A minibinder for intraflagellar transport protein 27 homolog

The target was intraflagellar transport protein 27 homolog from Psyllidae.

Target sequence: MSTNTVPPAKVVIVGDSRVGKTSFTQMLISDGRKFPTTYNMTCGVDVHSKRIHLHNSEDEVGIIVLDSAGSDLYKTFLSQYWNQAHLLLVMFDVTNEDSFSNLESWVYLALESSWGSNGGPPIACALYGNKTDLAGRRMIERREGEELADKLDMPYFEGSAKEYEGVDTVIQYLSKEWSTNKHQKHKKPPLSKAIFNKTHSPVL

Starting minibinder sequence: SRDLDSGGGRVREAERRIRINLAHLPNMKRILQIFYDNGMITEAEKQQVWNAFRAYIEGQIRIQERKMQ

Backbone model:
Amino acid sequence: MSTNTVPPAKVVIVGDSRVGKTSFTQMLISDGRKFPTTYNMTCGVDVHSKRIHLHNSEDEVGIIVLDSAGSDLYKTFLSQYWNQAHLLLVMFDVTNEDSFSNLESWVYLALESSWGSNGGPPIACALYGNKTDLAGRRMIERREGEELADKLDMPYFEGSAKEYEGVDTVIQYLSKEWSTNKHQKHKKPPLSKAIFNKTHSPVL
Amino acid sequence: SRDLDSGGGRVREAERRIRINLAHLPNMKRILQIFYDNGMITEAEKQQVWNAFRAYIEGQIRIQERKMQ
């Protein structure tokens, strides 16, 4: 075991299929060196571990990344370890309006799942707009992402998993929040339950 | 004389599902090792989950093998 006293944080990534959650994870794990191929689907990319060196610090944070696109098969055998996100990364595709429209439903579901028998709200959340490298196909402008993030009480990041842009930035933010804020039990959740309309449901 | 249409698709699908199921074994072992290395499970818990998962996967493979007969 590491001599670090900070336990690893569970990072749950949520968002529509095809927004780039798997690509983001693979680029994060490889430090930007390997963009996944199409046959990577057979390997199961549900869980990955990485140690994050915090910028301008001697501190190191272990993270365990849980991709919400993971197989229910693994969740069946690991269910007690899949619940309770410490850190939440909410992802959409800036070229896909539907992925943006579905974000509030994804956030609501993730928060509800984290608020269980052993759960509390995530210590920190972040919104990430992916595929900014496809500028000619962009349909959601930065201002729109920022406005939604403000509504959801979380910071906004954007970039490109393919070009390894903004990946390190958002992970550094989440990891630093975990390192500094996990002992502040009374921090308000990023979203109030009063903000959500309970008639909205994600497609699951 | 290679025109075995009605049975060929079923056999090829079963073979594909067997390969997918076989790939789950090393992937679950990897995931369990991550959980163990990070103090989330004990060695006993790791072995218990592994044994249950392996048995389930082997059962799924047998189901596909019967479809090839």

All structures, and all verdicts on whether a change strengthened or weakened binding, came from computation rather than measurement.

The first step was Glu45Trp, in the binder's second helix, where the glutamate had only grazed target Tyr81. The prediction was that, should this change be adopted, the target would be held far more weakly. No reliable bound arrangement emerged, so contacts could not explain the loss, although the large indole may have been hard to accommodate. The starting sequence remained the working design.

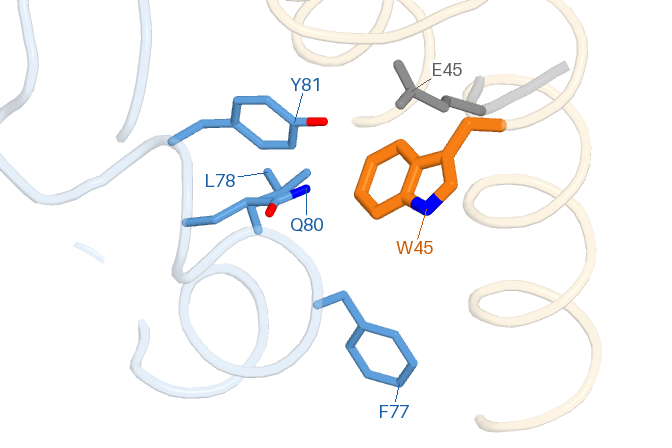
Glu45Trp is overlaid on the earlier design's pose, with the old side chain gray, the new one orange, and target Phe77, Leu78, Gln80 and Tyr81 blue. Dashes in these pictures mark polar contacts in a single prediction; the text follows the consensus of the predictions, so the two can differ.

Leu32Phe altered a residue of the binder's first helix that lay in light contact with target Leu78. Upon this change, the complex was predicted to form much less readily. The variant could not be placed on the target with confidence and was dropped. Possibly a rigid aromatic ring needed more room than the leucine had occupied.

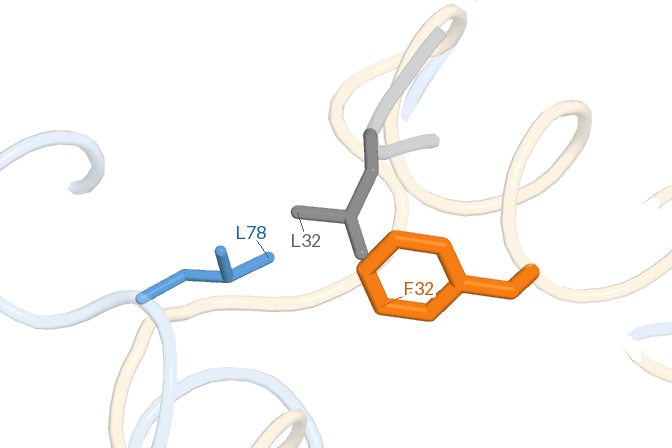
Leu32Phe is shown beside target Leu78, superimposed on the earlier design's pose.

Lys29Leu + Ala52Arg involved both binder helices. Lys29, in the first, had no lasting contact with the target, while Ala52, in the second, rested against target Phe77. This variant was expected to bind far less tightly than the working design and was set aside. It yielded no dependable model of the complex, and the loss could not be assigned to either change.

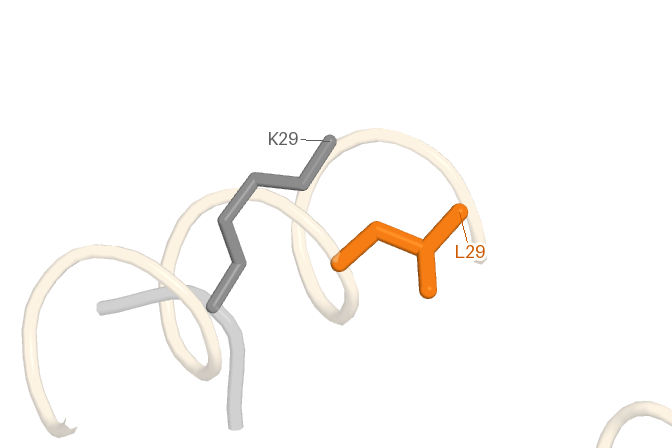
Lys29Leu is overlaid on the earlier design's pose, with no target residue near enough to draw.

Arg30Tyr replaced a first-helix arginine that formed a hydrogen bond to the backbone of target Val47. Were it adopted, the computed hold on the target would be far weaker, so the arginine stayed. No convincing pose was found. A plausible reading was that tyrosine, stiffer and with a hydroxyl in place of the guanidinium group, could not reproduce the backbone bond.

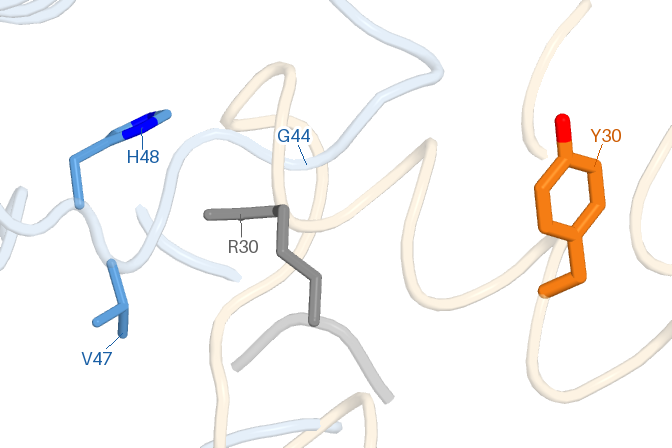
Arg30Tyr is superimposed on the earlier design's pose near target Gly44, Val47 and His48.

The next step, Arg30Val + Asp37Phe, changed the same arginine together with binder Asp37, a first-helix residue without a steady partner on the target. With both changes, the modelled complex formed much less readily, and the pair was discarded. The binder's placement was uncertain. A valine side chain cannot donate a hydrogen bond to target Val47, which may have mattered, but the new phenylalanine could also have contributed.

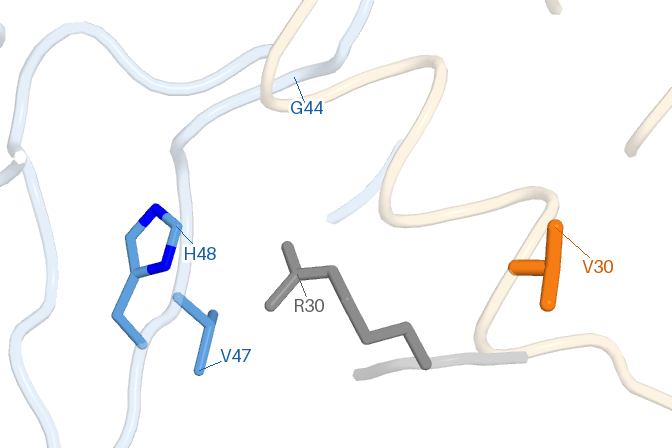
Arg30Val is overlaid on the earlier design's pose with target Gly44, Val47 and His48.

Ile41Leu + Ala52Lys changed a binder loop residue that leaned on target Tyr81, along with the alanine that met target Phe77. This variant was predicted to bind more tightly than the working design, and both changes were carried forward. Leu41 and Lys52 kept the same respective partners. Leucine's different branching may have suited the tyrosine ring, or lysine's methylene chain may have covered more of the phenylalanine, but neither change could be credited separately.

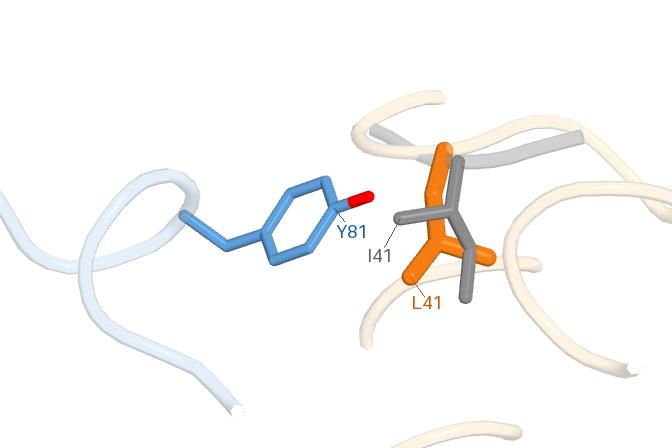
Ile41Leu is shown with target Tyr81.

In Lys29Leu + Glu45Gln, the binder's lysine had lacked a persistent target contact and its glutamate had brushed target Tyr81. Should the pair be adopted, the calculation indicated, the target would be held much more weakly. No trustworthy pose was available to explain this, and neither change was kept. Lys29Leu had now appeared in two unfavorable pairs, though never by itself.

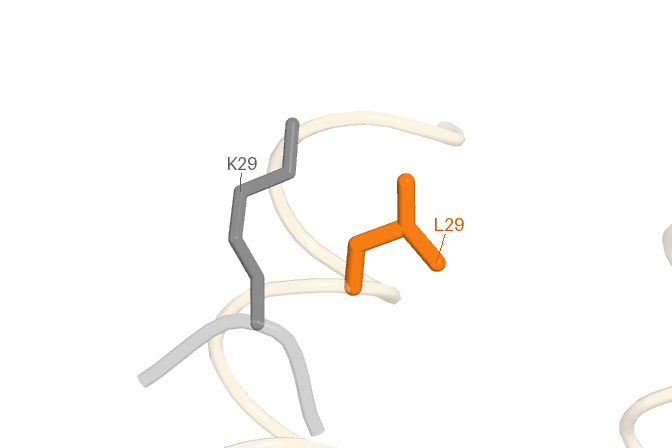
Lys29Leu is superimposed on the earlier design's pose, with no target residue within drawing range.

Gln60Glu put a negative charge at a position in the binder's second helix that had no regular contact with the target. Upon this change, the complex was predicted to form more readily, and Glu60 joined Leu41 and Lys52 in the working design. The glutamate made no steady contact either, so the interface did not account for the gain. An effect on helix stability or long-range electrostatics was conceivable.

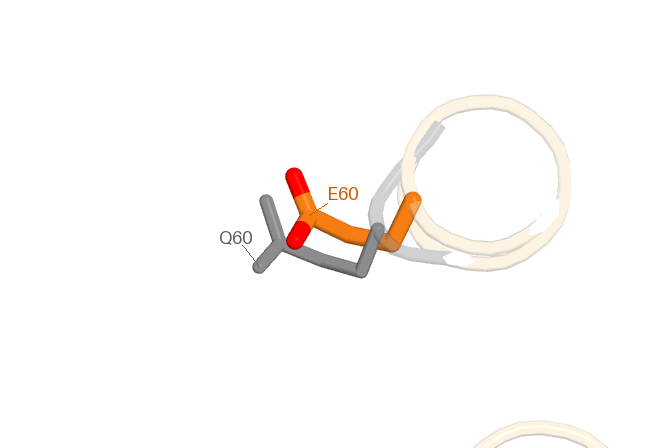
Gln60Glu is shown with no target residue close enough to be drawn.

Leu41Gln placed an amide at the binder loop position that lay against target Tyr81. Taken alone, it was expected to leave binding far weaker than in the working design, and leucine was retained. The variant had no well-defined position on the target. Since glutamine is similar to leucine in size, the likely cost was the loss of a nonpolar surface against the aromatic ring.

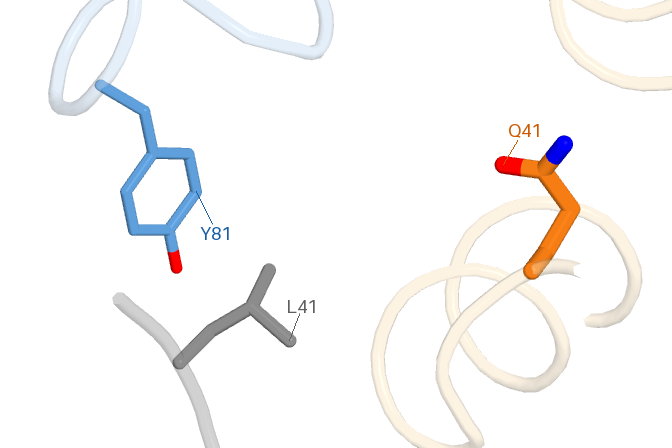
Leu41Gln is overlaid on the earlier design's pose next to target Tyr81.

Leu41Phe gave target Tyr81 an aromatic neighbor in place of the same leucine. If it were adopted, the target would by prediction be held far more weakly, so the working design stood. Phe41 still lay against the tyrosine, and the mere presence of that contact evidently was not enough. Together with the glutamine result, this suggested that the position needed aliphatic size and shape as well as hydrophobicity.

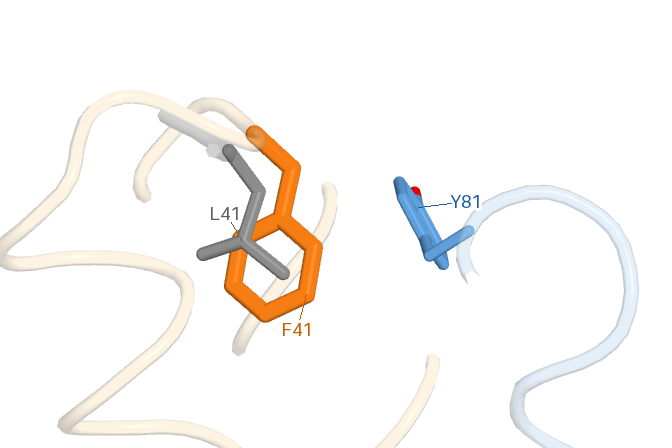
Leu41Phe is shown alongside target Tyr81.

His24Phe replaced a first-helix histidine that nestled against target Cys43, Leu73 and Tyr74 and formed a hydrogen bond to that tyrosine. After the substitution, the computed complex formed less readily, and the change was not kept. Phe24 touched the same target residues, but the hydrogen bond was gone. The imidazole therefore seemed to supply a polar interaction that an all-carbon ring could not.

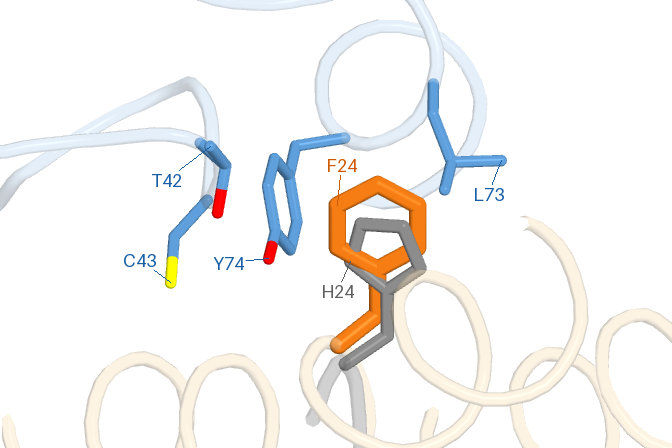
His24Phe is shown among target Thr42, Cys43, Leu73 and Tyr74.

Ser6Arg + Ala23Gln changed a binder loop serine with no settled target contact and a first-helix alanine that skimmed target Asn40 and Cys43. The variant was predicted to bind less tightly than the working design and was left behind. Arg6 found no steady partner, whereas Gln23 gained a hydrogen bond to target Thr42. That bond may not have repaid the cost of ordering and desolvating a flexible amide, or the arginine may have been responsible.

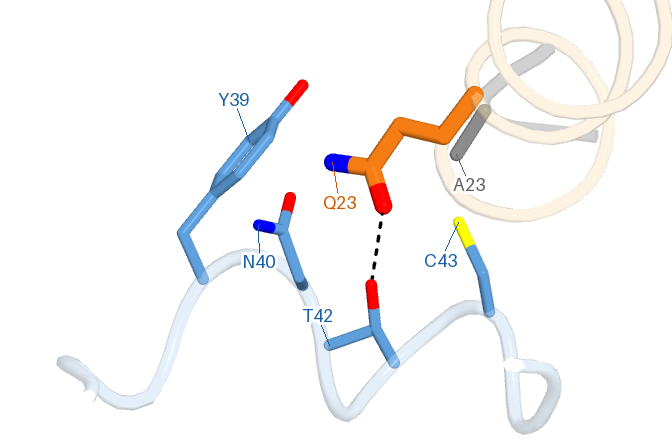
Ala23Gln is shown with target Tyr39, Asn40, Thr42 and Cys43.

Ala23Val + Lys52Met made two binder positions more hydrophobic, the alanine near target Asn40 and Cys43 and the lysine lying on target Phe77. Were both adopted, the expected grip on the target would be much weaker, and neither was retained. No credible bound structure resulted. Valine's branching close to the backbone may have disfavored the helix, but its effect could not be separated from that of the methionine.

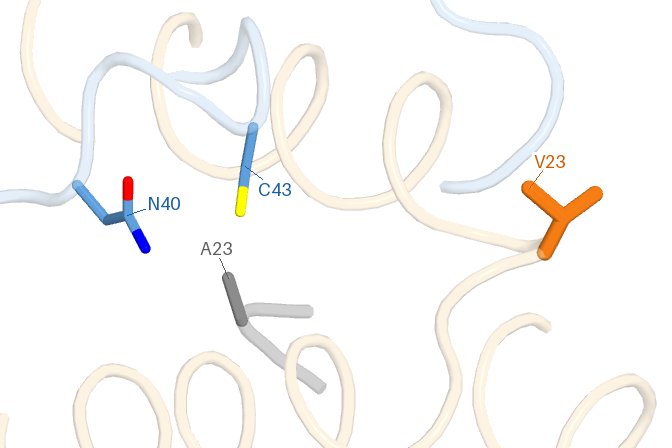
Ala23Val is superimposed on the earlier design's pose beside target Asn40 and Cys43.

Glu45Gln + Lys52Asp redistributed charge along the binder's second helix, where the glutamate had lightly met target Tyr81 and the lysine had rested on target Phe77. Upon these changes, the complex was predicted to form far less readily, and the working design was unchanged. Gln45 now sat against Tyr81 and Asp52 still reached Phe77, so no lost contact explained the result. A short carboxylate was plausibly a poor neighbor for the ring, although Glu45Gln had also been part of an earlier unfavorable pair.

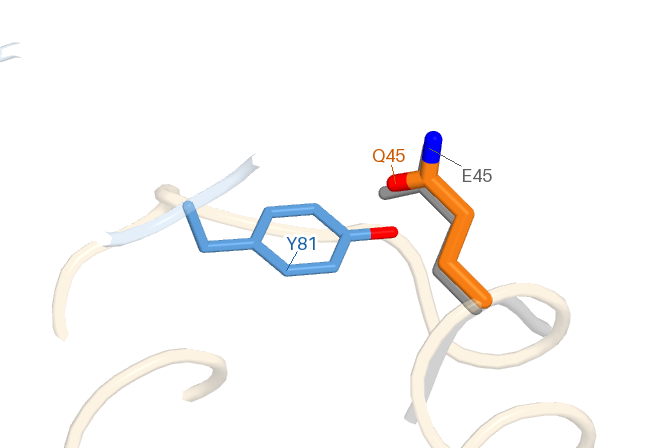
Glu45Gln is shown next to target Tyr81.

Leu32Val + Leu41Asp replaced two binder leucines, one in glancing contact with target Leu78 and the other set against target Tyr81. This variant was computed to bind much less tightly than the working design and was not taken further. Its pose could not be established. A charge at position 41 would fit poorly with the aliphatic preference inferred there, though the valine may have shared the blame.

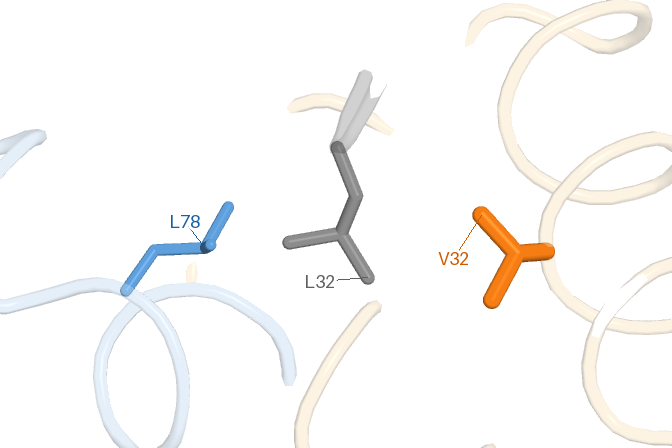
Leu32Val is overlaid on the earlier design's pose near target Leu78.

Arg30Glu reversed the charge of the binder residue that hydrogen-bonded to the backbone of target Val47. Should it be adopted, the modelling indicated, the target would be held far more weakly, so arginine was again retained. No reliable complex was obtained. Glutamate, like tyrosine and valine before it, lacked a flexible side chain ending in a cationic hydrogen-bond donor, which was probably what this site favored.

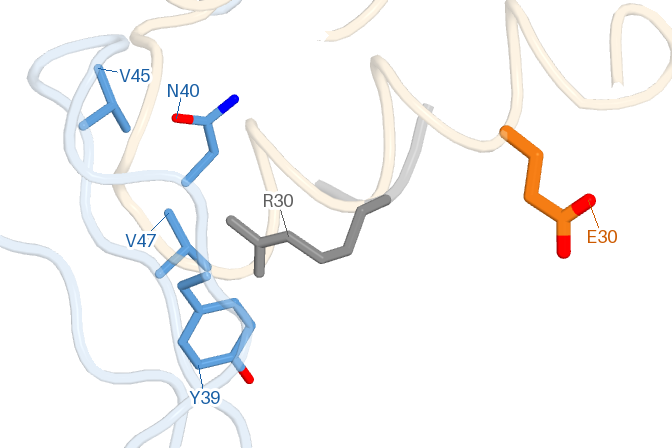
Arg30Glu is superimposed on the earlier design's pose with target Tyr39, Asn40, Val45 and Val47.

Phe35Met + Phe53Leu exchanged an aromatic residue in each binder helix. Phe35 had pressed against target Leu78 and Tyr81, and Phe53 against target Leu73, Tyr74 and Phe77. With these changes, the predicted complex formed much less readily, and the pair was rejected. Met35 kept its predecessor's partners, while Leu53 retained Leu73 and Phe77 but lost Tyr74. The smaller side chains probably covered this hydrophobic surface less completely, although neither was tested alone.

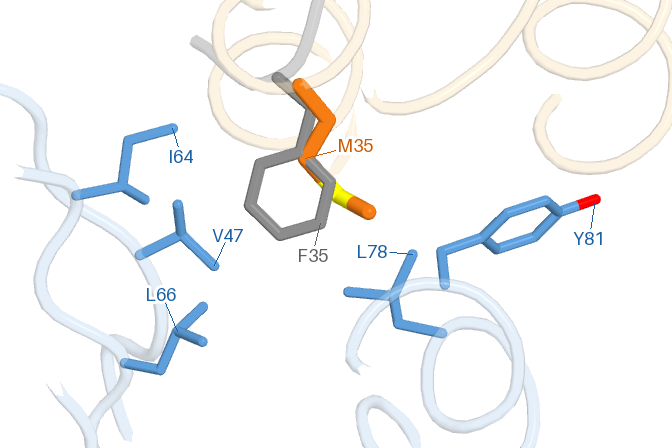
Phe35Met is shown with target Val47, Ile64, Leu66, Leu78 and Tyr81.

The best design overall carried Ile41Leu + Ala52Lys + Gln60Glu. Its predicted binding was far better than that of the starting design, and its interface was modelled with moderate confidence.

Final minibinder sequence: SRDLDSGGGRVREAERRIRINLAHLPNMKRILQIFYDNGMLTEAEKQQVWNKFRAYIEGEIRIQERKMQ

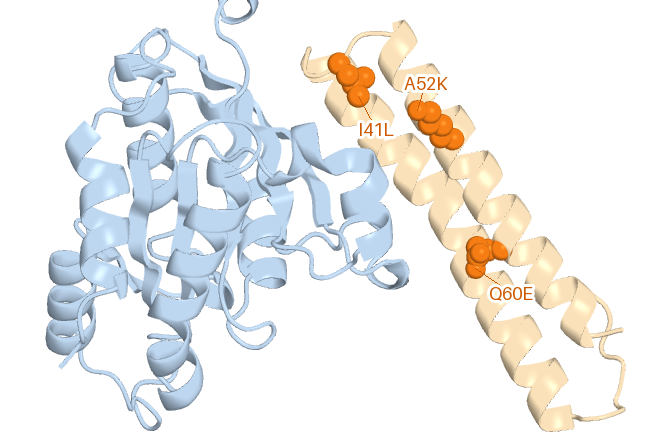
The whole final complex is shown with the target pale blue, the binder pale orange, and the side chains from Ile41Leu + Ala52Lys + Gln60Glu as orange spheres.

The predictions favored a binder that covered the target's helical patch of Leu73, Tyr74, Phe77, Leu78 and Tyr81 with largely nonpolar side chains. Binder Met28, Ile31, Phe35, Phe53 and Tyr56 provided much of that cover, and the two phenylalanines were preferred to a smaller pair. Binder position 41 called for a medium-sized aliphatic residue against target Tyr81. Lysine at binder position 52 was compatible with target Phe77, but that position was only ever changed alongside another. Binder Ile34, Asn38 and Met40 extended the interface over target Val47, Pro8, Lys10 and Ile64, and their preferences went untested.

Among polar interactions, the predictions favored binder Arg30 for the backbone of target Val47 and binder His24 for target Tyr74, to which the unvaried binder Asn27 also hydrogen-bonded. Away from the contacts, they preferred glutamate to glutamine at binder position 60. The binder changes they argued against were replacing Arg30, removing the hydrogen-bonding ability of His24, putting a polar or aromatic residue at position 41, and introducing bulky rings at the marginal positions 32 and 45.